The starting design was an antibody Fv with no well-defined position on its target, the bacterial small ribosomal subunit protein bS20. All structures and changes in binding described here came from computation, not experiment. Residues are numbered sequentially along each chain, without an antibody numbering scheme.

Target sequence: MAQHKQALKRHRQSLKRNARNQHYTSMLRTYVKRARAAIAENPATAGEVIRKATSIIDRVSAKGVIPARTASRKIGRLMKAHAKALAGS

Starting design: VH: EVQLVESGGGLVQPGGSLRLSCAASGFTVSSNVMHWVRQAPGKGLEWVGALLRGGETTYNSNLKSRFTISRDTSKNTVYLQMNSLRAEDTAVYYCARGNRKLGGLILAYWGQGTLVTVSS VL: DIQMTQSPSSLSASVGDRVTITCRASESIGIYRSWYQQKPGKAPKLLIYNTDKLHSGVPSRFSGSGSGTDFTLTISSLQPEDFATYYCKQFLYGLSTFGQGTKVEIK

In silico complex, binder last:
């Protein structure tokens, strides 16, 4: 009986954590998409949009929503995309 | 043979203007990212800015209001236009080419430099 | 915005010594970091690109490494021709930034 009430409490808390994580993941995805669009439109002026995206990725990682290595990979891919666009492949 | 030859340096009064040239040979300037880097006497290197293949420019934030990078593809030459010159702009100015394979970020080819002196 | 701090500012070393120069960036994304050598009266010369890649024609005694905001240049056995000033550089957000330089004197 006490175990059943505690299981329900843990379930409700899990739902709250999942909703928070989905919010941060969706936000991260939005900013990465904006940074990639800025690179495609004009790589010379995309730097501040990219900087904002990397700040969001780092923040989301610091909240424990994604692993630090995942954050580093996402940031690295953005930097490589920017450098390639600036070189004019 | 890749070569970069800067010219146009000299003595200029404060508030004056000067245009530096970088004549390139062995490659096409419009197919490469081109950079300007300066070095004040006895000081370190300072990146001035770059001209991308598509004609867009990016600058050191401290210099962008006074300096403009351009090119003339018919002369295979890159320019640095410097306006409202100050004593702290006294430096050797280098032209450099980025490496295409390395994202244009790596300054693999350098000219000899041209000296600009801003003095009364 | 990005600050680049080299250490030490200068050093004296003997031929055969192992020399390490460190560069710390206020922000770093890890890969577009390079090292340049400059001798008096000469243009800089590229040594290391992309943190740890040796440029063509550079002796193998030069190496680079990096983690996070720190990256290093190592000369495994200093030679007389290695007397020079060394600069780190980082590319980030469409901008390049040099460190202030490290003067290496042979003693």
């Amino acid at each position: 009986m006490a175990q059943h009430k505690q299981a329900l409490k843990r379930h409700r808390q899990s739902l709250k954590r999942n909703a928070r994580n989905q919010h941060y993941t969706s936000m991260l995805r939005t900013y990465v998409k904006r940074a990639r669009a800025a690179i495609a439109e004009n790589p010379a002026t995309a730097g501040e949009v990219i900087r904002k995206a990397t700040s969001i990725i780092d923040r989301v990682s610091a909240k424990g929503v994604i692993p630090a290595r995942t954050a580093s990979r996402k940031i690295g891919r953005l930097m490589k995309a920017h450098a390639k666009a600036l070189a004019g492949s | 043979e890749v070569q970069l030859v800067e010219s146009g340096g000299g003595l200029v009064q404060p508030g004056g203007s000067l245009r530096l040239s970088c004549a390139a040979s062995g490659f096409t300037v419009s197919s490469n990212v081109m950079h300007w880097v300066r070095q004040a006497p006895g000081k370190g290197l300072e990146w001035v800015g770059a001209l991308l293949r598509g004609g867009e420019t990016t600058y050191n934030s401290n210099l962008k209001s006074r300096f403009t990078i351009s090119r003339d593809t018919s002369k295979n030459t890159v320019y640095l236009q410097m306006n409202s010159l100050r004593a702290e702009d006294t430096a050797v100015y280098y032209c450099a080419r980025g490496n295409r394979k390395l994202g244009g970020l790596i300054l693999a080819y350098w000219g000899q430099g041209t000296l600009v002196t801003v003095s009364s | 915005d990005i600050q680049m701090t080299q250490s030490p500012s200068s050093l004296s070393a003997s031929v055969g010594d192992r020399v390490t120069i460190t560069c710390r960036a206020s922000e770093s994304i890890g890969i577009y970091r390079s090292w340049y050598q400059q001798k008096p009266g000469k243009a800089p010369k590229l040594l290391i690109y992309n943190t740890d890649k040796l440029h063509s024609g550079v002796p193998s005694r030069f190496s680079g490494s990096g983690s996070g905001t720190d990256f290093t240049l190592t000369i495994s056995s200093l030679q007389p021709e290695d007397f020079a000033t060394y600069y780190c550089k980082q590319f980030l957000y469409g901008l390049s930034t040099f460190g202030q330089g490290t003067k290496v004197e042979i003693k």

## Variant 1: heavy-chain V33K/E56R

Predicted affinity decreased with V33K/E56R relative to the parent sequence, meaning the best design so far. Both replacements added positive charge, in CDR-H1 and CDR-H2, which may have suited this basic target poorly. Neither design settled into a reliable pose, so no contact could be blamed.

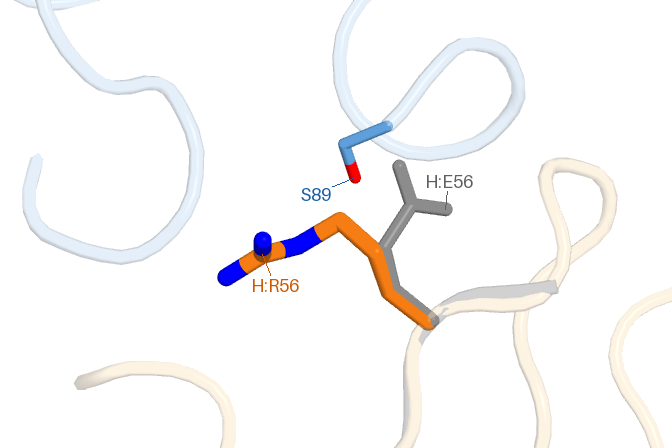
Heavy-chain E56R is overlaid near target Ser89, with the old side chain gray, the new one orange and the target blue. The close-ups each come from a single predicted structure, whose polar contacts are dashed; only those that persist from model to model count as bonds in the text.

## Variant 2: heavy-chain T57Y/L105W

T57Y/L105W scored below the parent sequence. Aromatic rings can bury considerable surface when they meet a matching patch, but adding them to CDR-H2 and CDR-H3 left the antibody's placement unresolved.

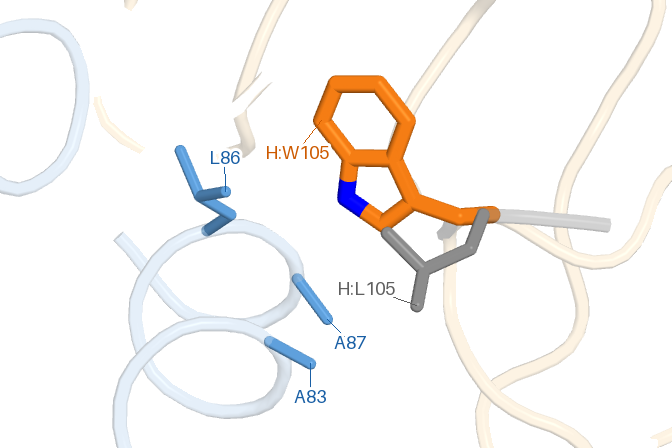
Heavy-chain L105W is shown with target Ala83, Leu86 and Ala87.

## Variant 3: light-chain F91T/Y93I

The F91T/Y93I variant was predicted to bind worse. It exchanged two CDR-L3 rings for smaller, branched side chains, possibly giving up useful packing surface, though the pose remained too uncertain to tell.

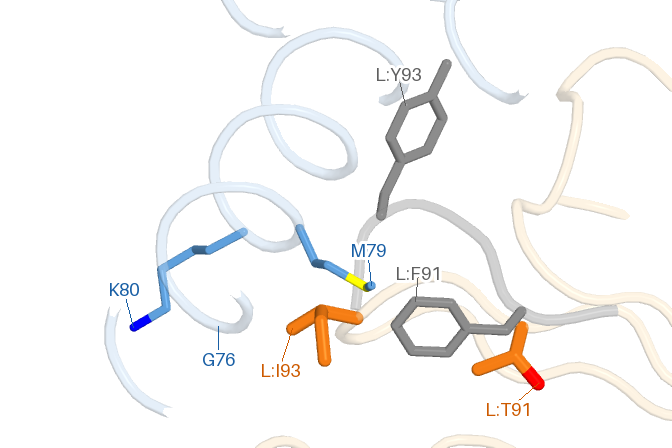
Light-chain F91T/Y93I is overlaid near target Gly76, Met79 and Lys80.

## Variant 4: heavy-chain T58N, light-chain I29V

Combining heavy-chain T58N with light-chain I29V lowered predicted affinity. One introduced an amide into CDR-H2, and the other shortened a hydrophobic side chain in CDR-L1. There were still no dependable contacts to explain the result.

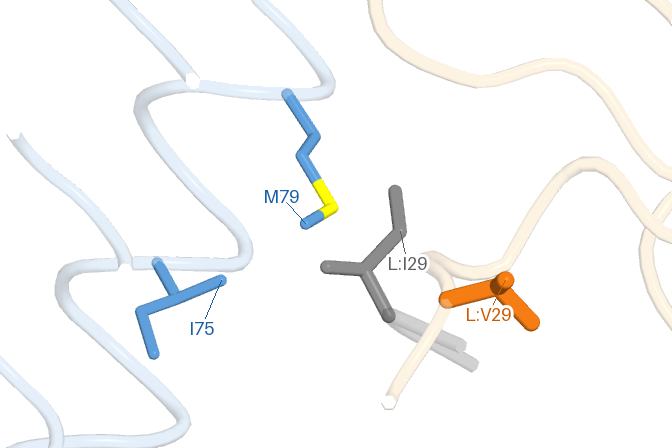
Light-chain I29V is shown with target Ile75 and Met79.

## Variant 5: heavy-chain L52K/R100K

L52K/R100K was predicted to destabilize the complex, so the starting design remained the parent sequence. The first replacement put a charge at a hydrophobic position, while the second conserved one. Without a settled pose, the cause stayed unclear.

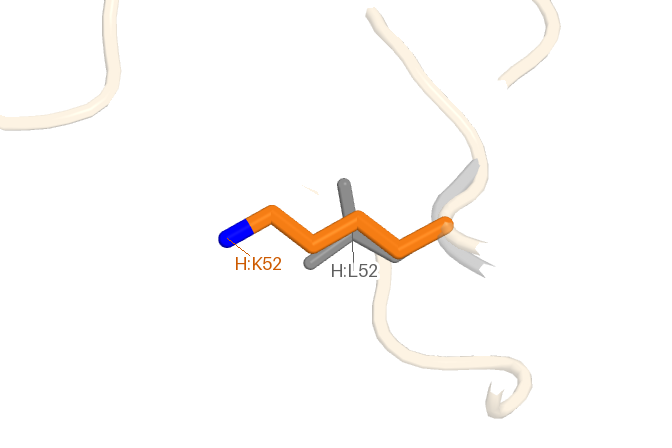
Heavy-chain L52K is overlaid, with no target residue near enough to draw.

## Variant 6: heavy-chain L52W/L105I

With L52W/L105I, the modelled interface improved, and this variant became the parent sequence. The antibody now had a defined position: heavy-chain Trp52 lay against target Ala44 and Leu86, and heavy-chain Ile105 met target Ala83. A broad indole ring spanning nonpolar residues from two helices plausibly helped anchor it, although the two replacements were not tested separately.

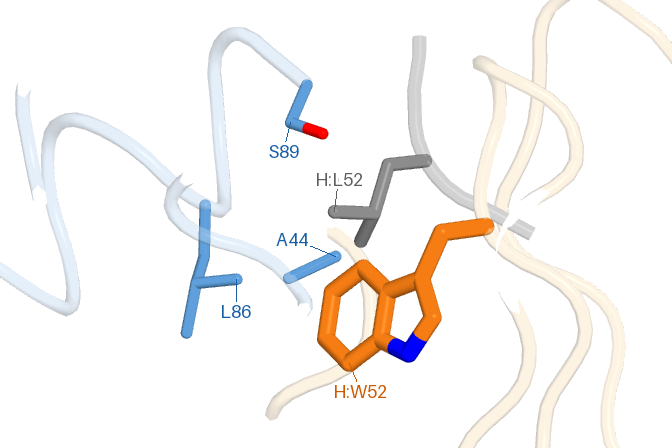
Heavy-chain L52W is shown with target Ala44, Leu86 and Ser89.

## Variant 7: heavy-chain T58N, light-chain G30Y

Heavy-chain T58N with light-chain G30Y left predicted affinity essentially unchanged, and the pair was not kept. Heavy-chain Asn58 hydrogen-bonded to the backbone of target Ala44, which threonine had only grazed. Light-chain Tyr30 reached target Gly76 and Met79, where glycine had made no lasting contact. However, light-chain Ile29 and Ile31 lost their packing against target Ile75 and Met79, respectively, so gains and losses may have cancelled.

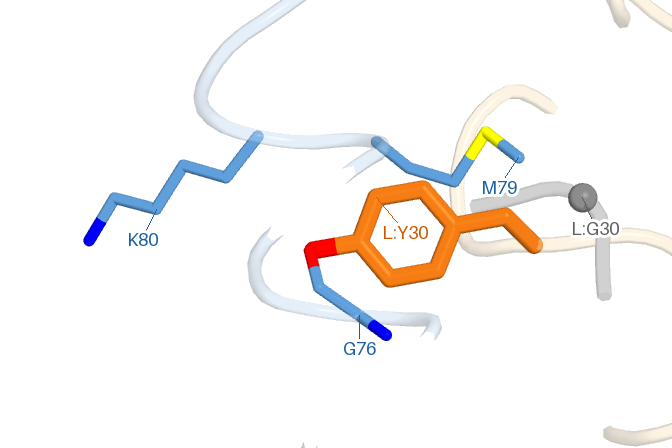
Light-chain G30Y is shown with target Gly76, Met79 and Lys80.

## Variant 8: light-chain I29L/L92F

Predicted affinity decreased sharply with I29L/L92F. In the parent sequence, light-chain Ile29 rested against target Thr54 and Ile75, and light-chain Leu92 against target Met79. The variant had no reliable pose. Both replacements stayed hydrophobic, suggesting that branching or bulk mattered here.

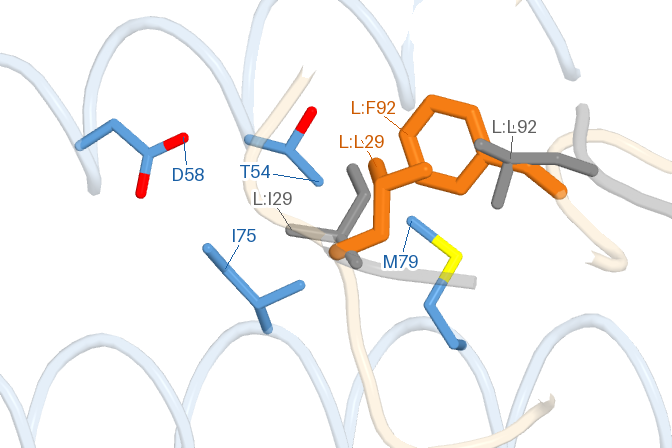
Light-chain I29L/L92F is shown with target Thr54, Asp58, Ile75 and Met79.

## Variant 9: heavy-chain R100Y/G104D

R100Y/G104D scored above the parent sequence and was carried forward. Heavy-chain Arg100 had made no consistent contact, whereas Tyr100 lay along target Ala83, Lys84 and Ala87. Neither glycine nor aspartate at heavy-chain position 104 engaged the target steadily. The new packing may have helped, as may the lower net charge near a lysine-rich helix.

Elsewhere, heavy-chain Thr58 gained packing against target Ala44, heavy-chain Arg53 lost its hydrogen bond to the backbone of target Ala87, and light-chain Ile31 lost contact with target Met79.

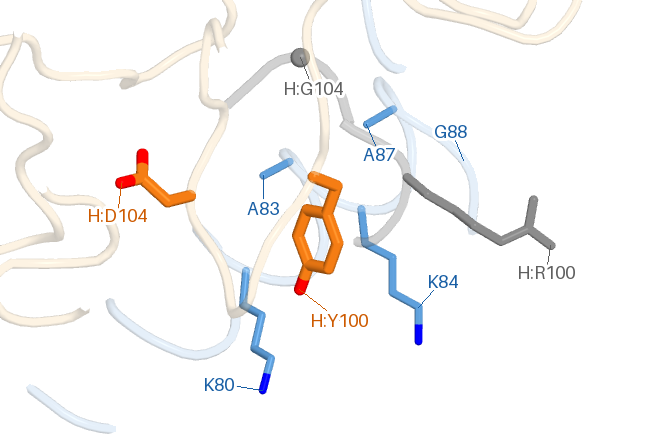
Heavy-chain R100Y/G104D is overlaid near target Lys80, Ala83, Lys84 and Ala87.

## Variant 10: light-chain I29V/G94D

I29V/G94D was predicted to destabilize the complex severely. Light-chain Ile29 had contacted target Ile75, and light-chain Gly94 had brushed target His82 and Leu86, but the pose was now uncertain. Valine may have fallen short, or aspartate may have crowded a spot suited to a small, flexible glycine.

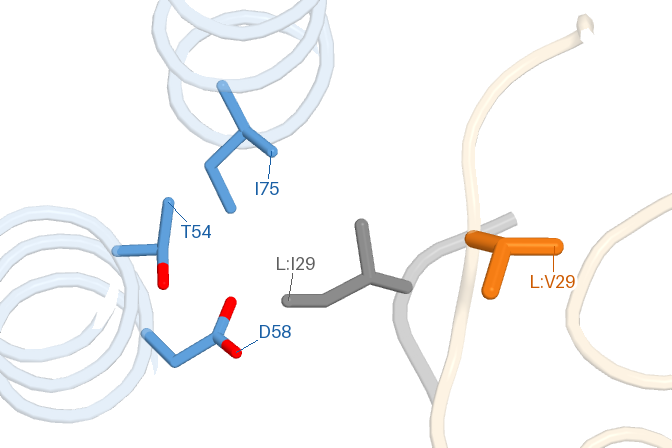
Light-chain I29V is overlaid on the earlier pose near target Thr54, Asp58 and Ile75.

## Variant 11: light-chain S28W/Y93R

The S28W/Y93R variant was predicted to bind far worse and lost its defined placement. Light-chain Ser28 had only skimmed target Asp58, but light-chain Tyr93 had covered target Gly47, Ile50, Arg51 and Met79 while hydrogen-bonding to Thr54. Trading that ring for a positive charge beside target Arg51 was a likely cost, though the bulky tryptophan could also have contributed.

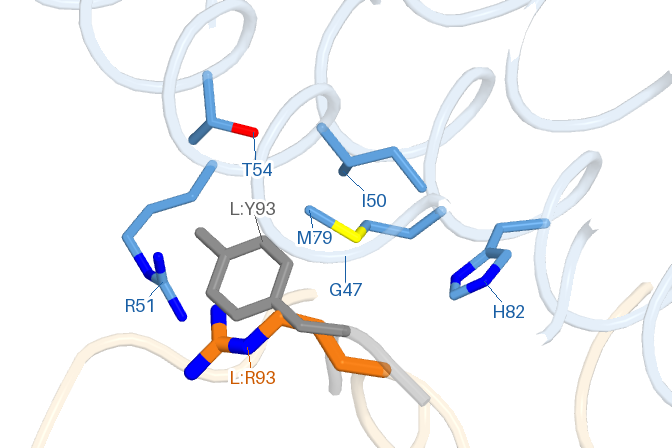
Light-chain Y93R is shown with target Gly47, Ile50, Arg51, Thr54 and Met79.

## Variant 12: light-chain E27P/G94V

With E27P/G94V, the modelled interface deteriorated greatly, leaving no trustworthy pose. Proline removed the carboxylate through which light-chain Glu27 had formed a salt bridge with target Arg51. Valine, like aspartate before it, added bulk where light-chain Gly94 had approached target His82 and Leu86. Either change could have been responsible.

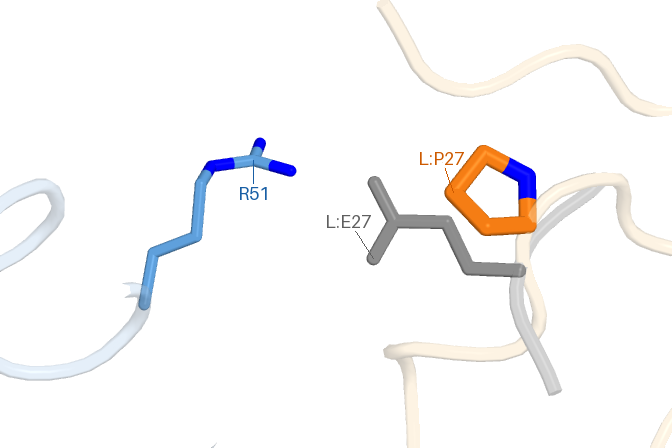
Light-chain E27P is overlaid on the earlier pose near target Arg51.

## Variant 13: light-chain G30Y/I31F

Predicted affinity increased with G30Y/I31F, and both replacements entered the parent sequence. Neither old residue had held a steady contact. Light-chain Tyr30 now lay against target Thr54, Asp58, Ile75 and Met79 and hydrogen-bonded to Asp58. Light-chain Phe31 covered target Ile75, Gly76 and Met79, while light-chain Tyr93 gave up its contact with that methionine.

Tyrosine seemed well matched to a nonpolar patch with an acidic edge. Yet G30Y had made different contacts and brought no net gain in variant 7, suggesting that its value depended on its surroundings.

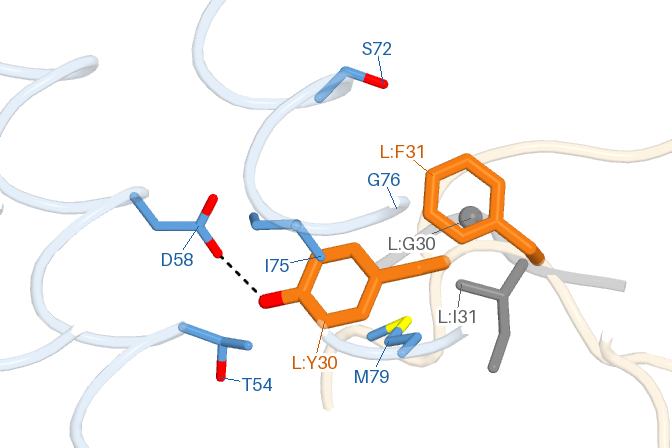
Light-chain G30Y/I31F is shown with target Thr54, Asp58, Ile75, Gly76 and Met79.

## Variant 14: light-chain F91Y/L92W

F91Y/L92W scored far below the parent sequence and could not be placed with confidence. Light-chain Phe91 had contacted target Ala83 and Leu86, and light-chain Leu92 had met target Met79. An added hydroxyl may have been costly to bury, or tryptophan may have been too large at position 92, consistent with phenylalanine there in variant 8.

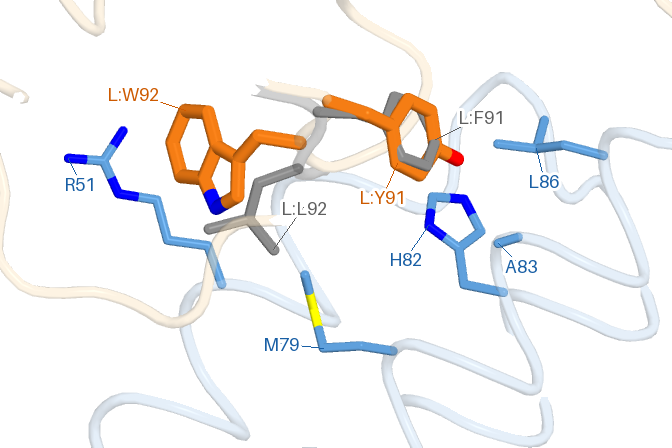
Light-chain F91Y/L92W is shown with target Arg51, Met79, His82, Ala83 and Leu86.

## Variant 15: heavy-chain G103S, light-chain F31L

Pairing heavy-chain G103S with light-chain F31L decreased predicted affinity. Light-chain Leu31 touched target Lys80 instead of Ile75, Gly76 and Met79. Heavy-chain Ser103 found no steady partner, where glycine had grazed target Lys80 and Ala83.

Heavy-chain Tyr100 also lost target Ala83 and Lys84, although light-chain Tyr32 picked up that alanine, and heavy-chain Arg53 hydrogen-bonded to the target backbone at Ala87 instead of Leu86. Reduced aromatic packing may explain the decline.

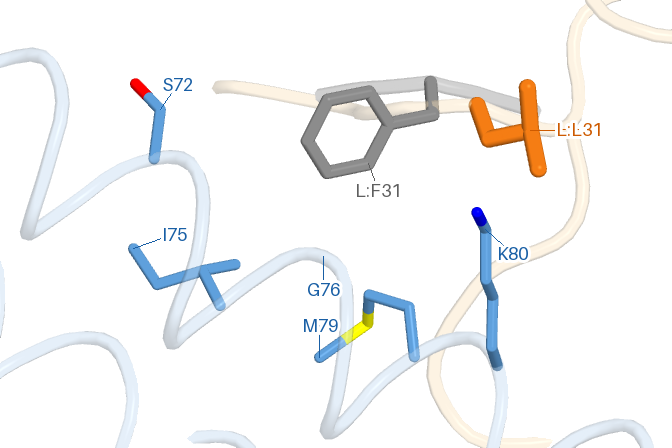
Light-chain F31L is shown with target Ile75, Gly76, Met79 and Lys80.

## Variant 16: light-chain Y30L/Y93S

Y30L/Y93S was predicted to bind much worse, and the antibody shifted. Light-chain Leu30 met target Ile50, Arg51 and Met79, while light-chain Ser93 touched target Thr45 and Gly47 and hydrogen-bonded to the backbone of Gly47 and Glu48. The tyrosines' hydrogen bonds to target Asp58 and Thr54 were gone. Among other rearrangements, heavy-chain Tyr100 lost target Ala83 and light-chain Phe31 lost target Ile75. The new contacts apparently could not make up for two well-seated rings.

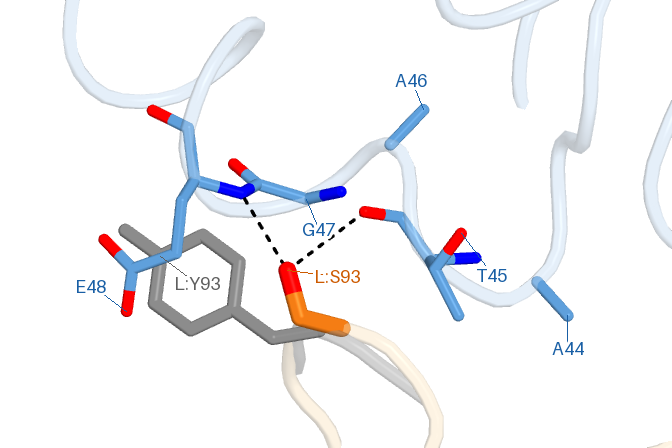
Light-chain Y93S is overlaid near target Thr45, Gly47 and Glu48.

## Variant 17: light-chain Y30G/Y93F

The modelled interface deteriorated with Y30G/Y93F. Light-chain Phe93 kept the packing against target Gly47, Ile50 and Arg51 and added Met79, but had no hydroxyl to bond with Thr54. Glycine gave up all of light-chain Tyr30's contacts, and light-chain Tyr32 lost target Met79. Retaining one ring may explain why the decline was milder than in variant 16.

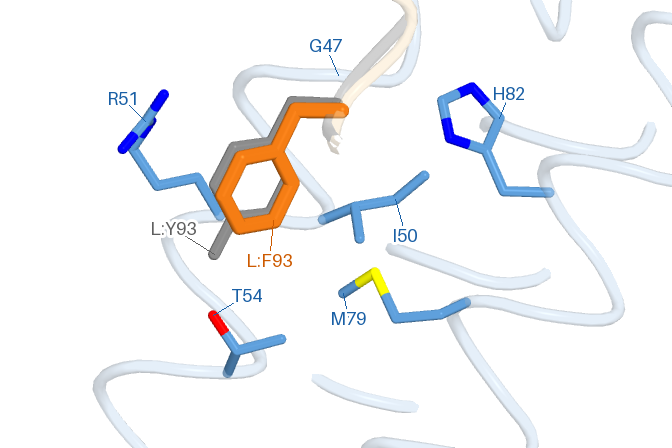
Light-chain Y93F is shown with target Gly47, Ile50, Arg51, Thr54 and Met79.

## Variant 18: light-chain R33L/L92I

R33L/L92I was predicted to stabilize the complex and was kept. Light-chain position 33 had no persistent target contact before or after, and light-chain Ile92 met target Met79 as leucine had. Light-chain Tyr93 regained that methionine, but heavy-chain Tyr100 lost target Ala87, and light-chain Phe31 lost target Ile75 and Gly76. These contacts did not clearly explain the gain; reduced positive charge or altered loop support might have contributed.

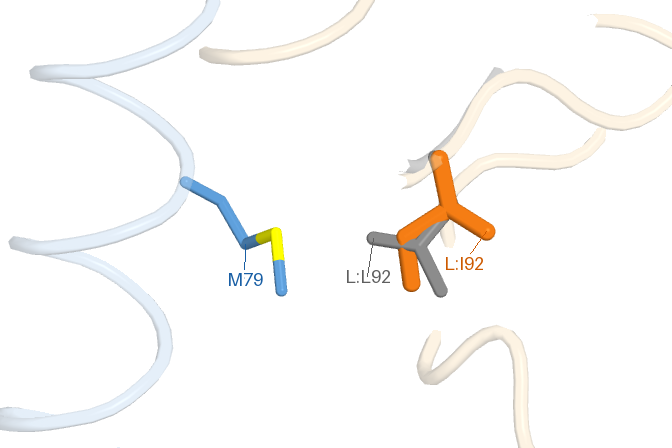
Light-chain L92I is shown with target Met79.

## The resulting design

Variant 18 was the best overall and was predicted to bind far better than the start. It carried heavy-chain L52W/R100Y/G104D/L105I and light-chain G30Y/I31F/R33L/L92I, and its interface was modelled with confidence.

Final design: VH: EVQLVESGGGLVQPGGSLRLSCAASGFTVSSNVMHWVRQAPGKGLEWVGALWRGGETTYNSNLKSRFTISRDTSKNTVYLQMNSLRAEDTAVYYCARGNYKLGDIILAYWGQGTLVTVSS VL: DIQMTQSPSSLSASVGDRVTITCRASESIYFYLSWYQQKPGKAPKLLIYNTDKLHSGVPSRFSGSGSGTDFTLTISSLQPEDFATYYCKQFIYGLSTFGQGTKVEIK

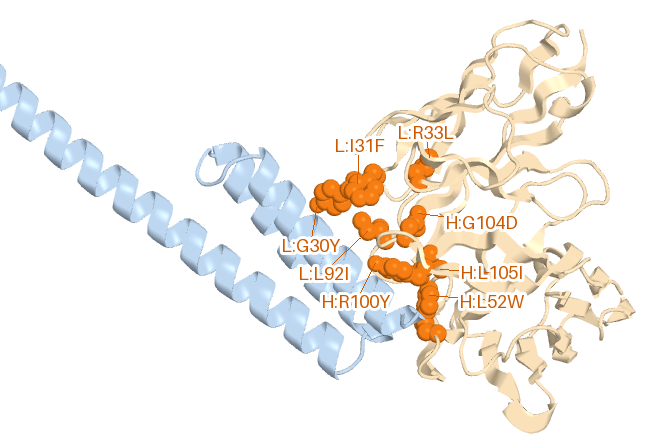
The whole final complex is shown with the target pale blue, the binder pale orange and the side chains that differ from the start as orange spheres.

## What this target wanted

The predictions favored aromatic side chains laid across two target helices, supported by a few polar bonds. Light-chain Tyr30 and Tyr93 packed around target Ile50, Ile75 and Met79, with hydroxyls reaching target Asp58 and Thr54, respectively. Light-chain Tyr32 and the aliphatic Ile92 also met target Met79, while acidic light-chain Glu27 paired with target Arg51.

Toward the target's C-terminus, the favored arrangement put the rings of heavy-chain Trp52 and light-chain Phe91 on target Leu86, and heavy-chain Tyr100 on target Ala83 and Lys84. Heavy-chain Arg53 formed a backbone-to-backbone hydrogen bond with target Leu86 and joined heavy-chain Val33 against target Ala87. Heavy-chain Glu56 and Thr58 rested on target Ala44.

The predictions disfavored variants that added positive charge, removed the light-chain tyrosines at 30 and 93, put a ring at light-chain position 92, or replaced light-chain Glu27, Ile29, Phe91 or Gly94. Because every variant changed two residues, each of these single-position preferences remained an inference.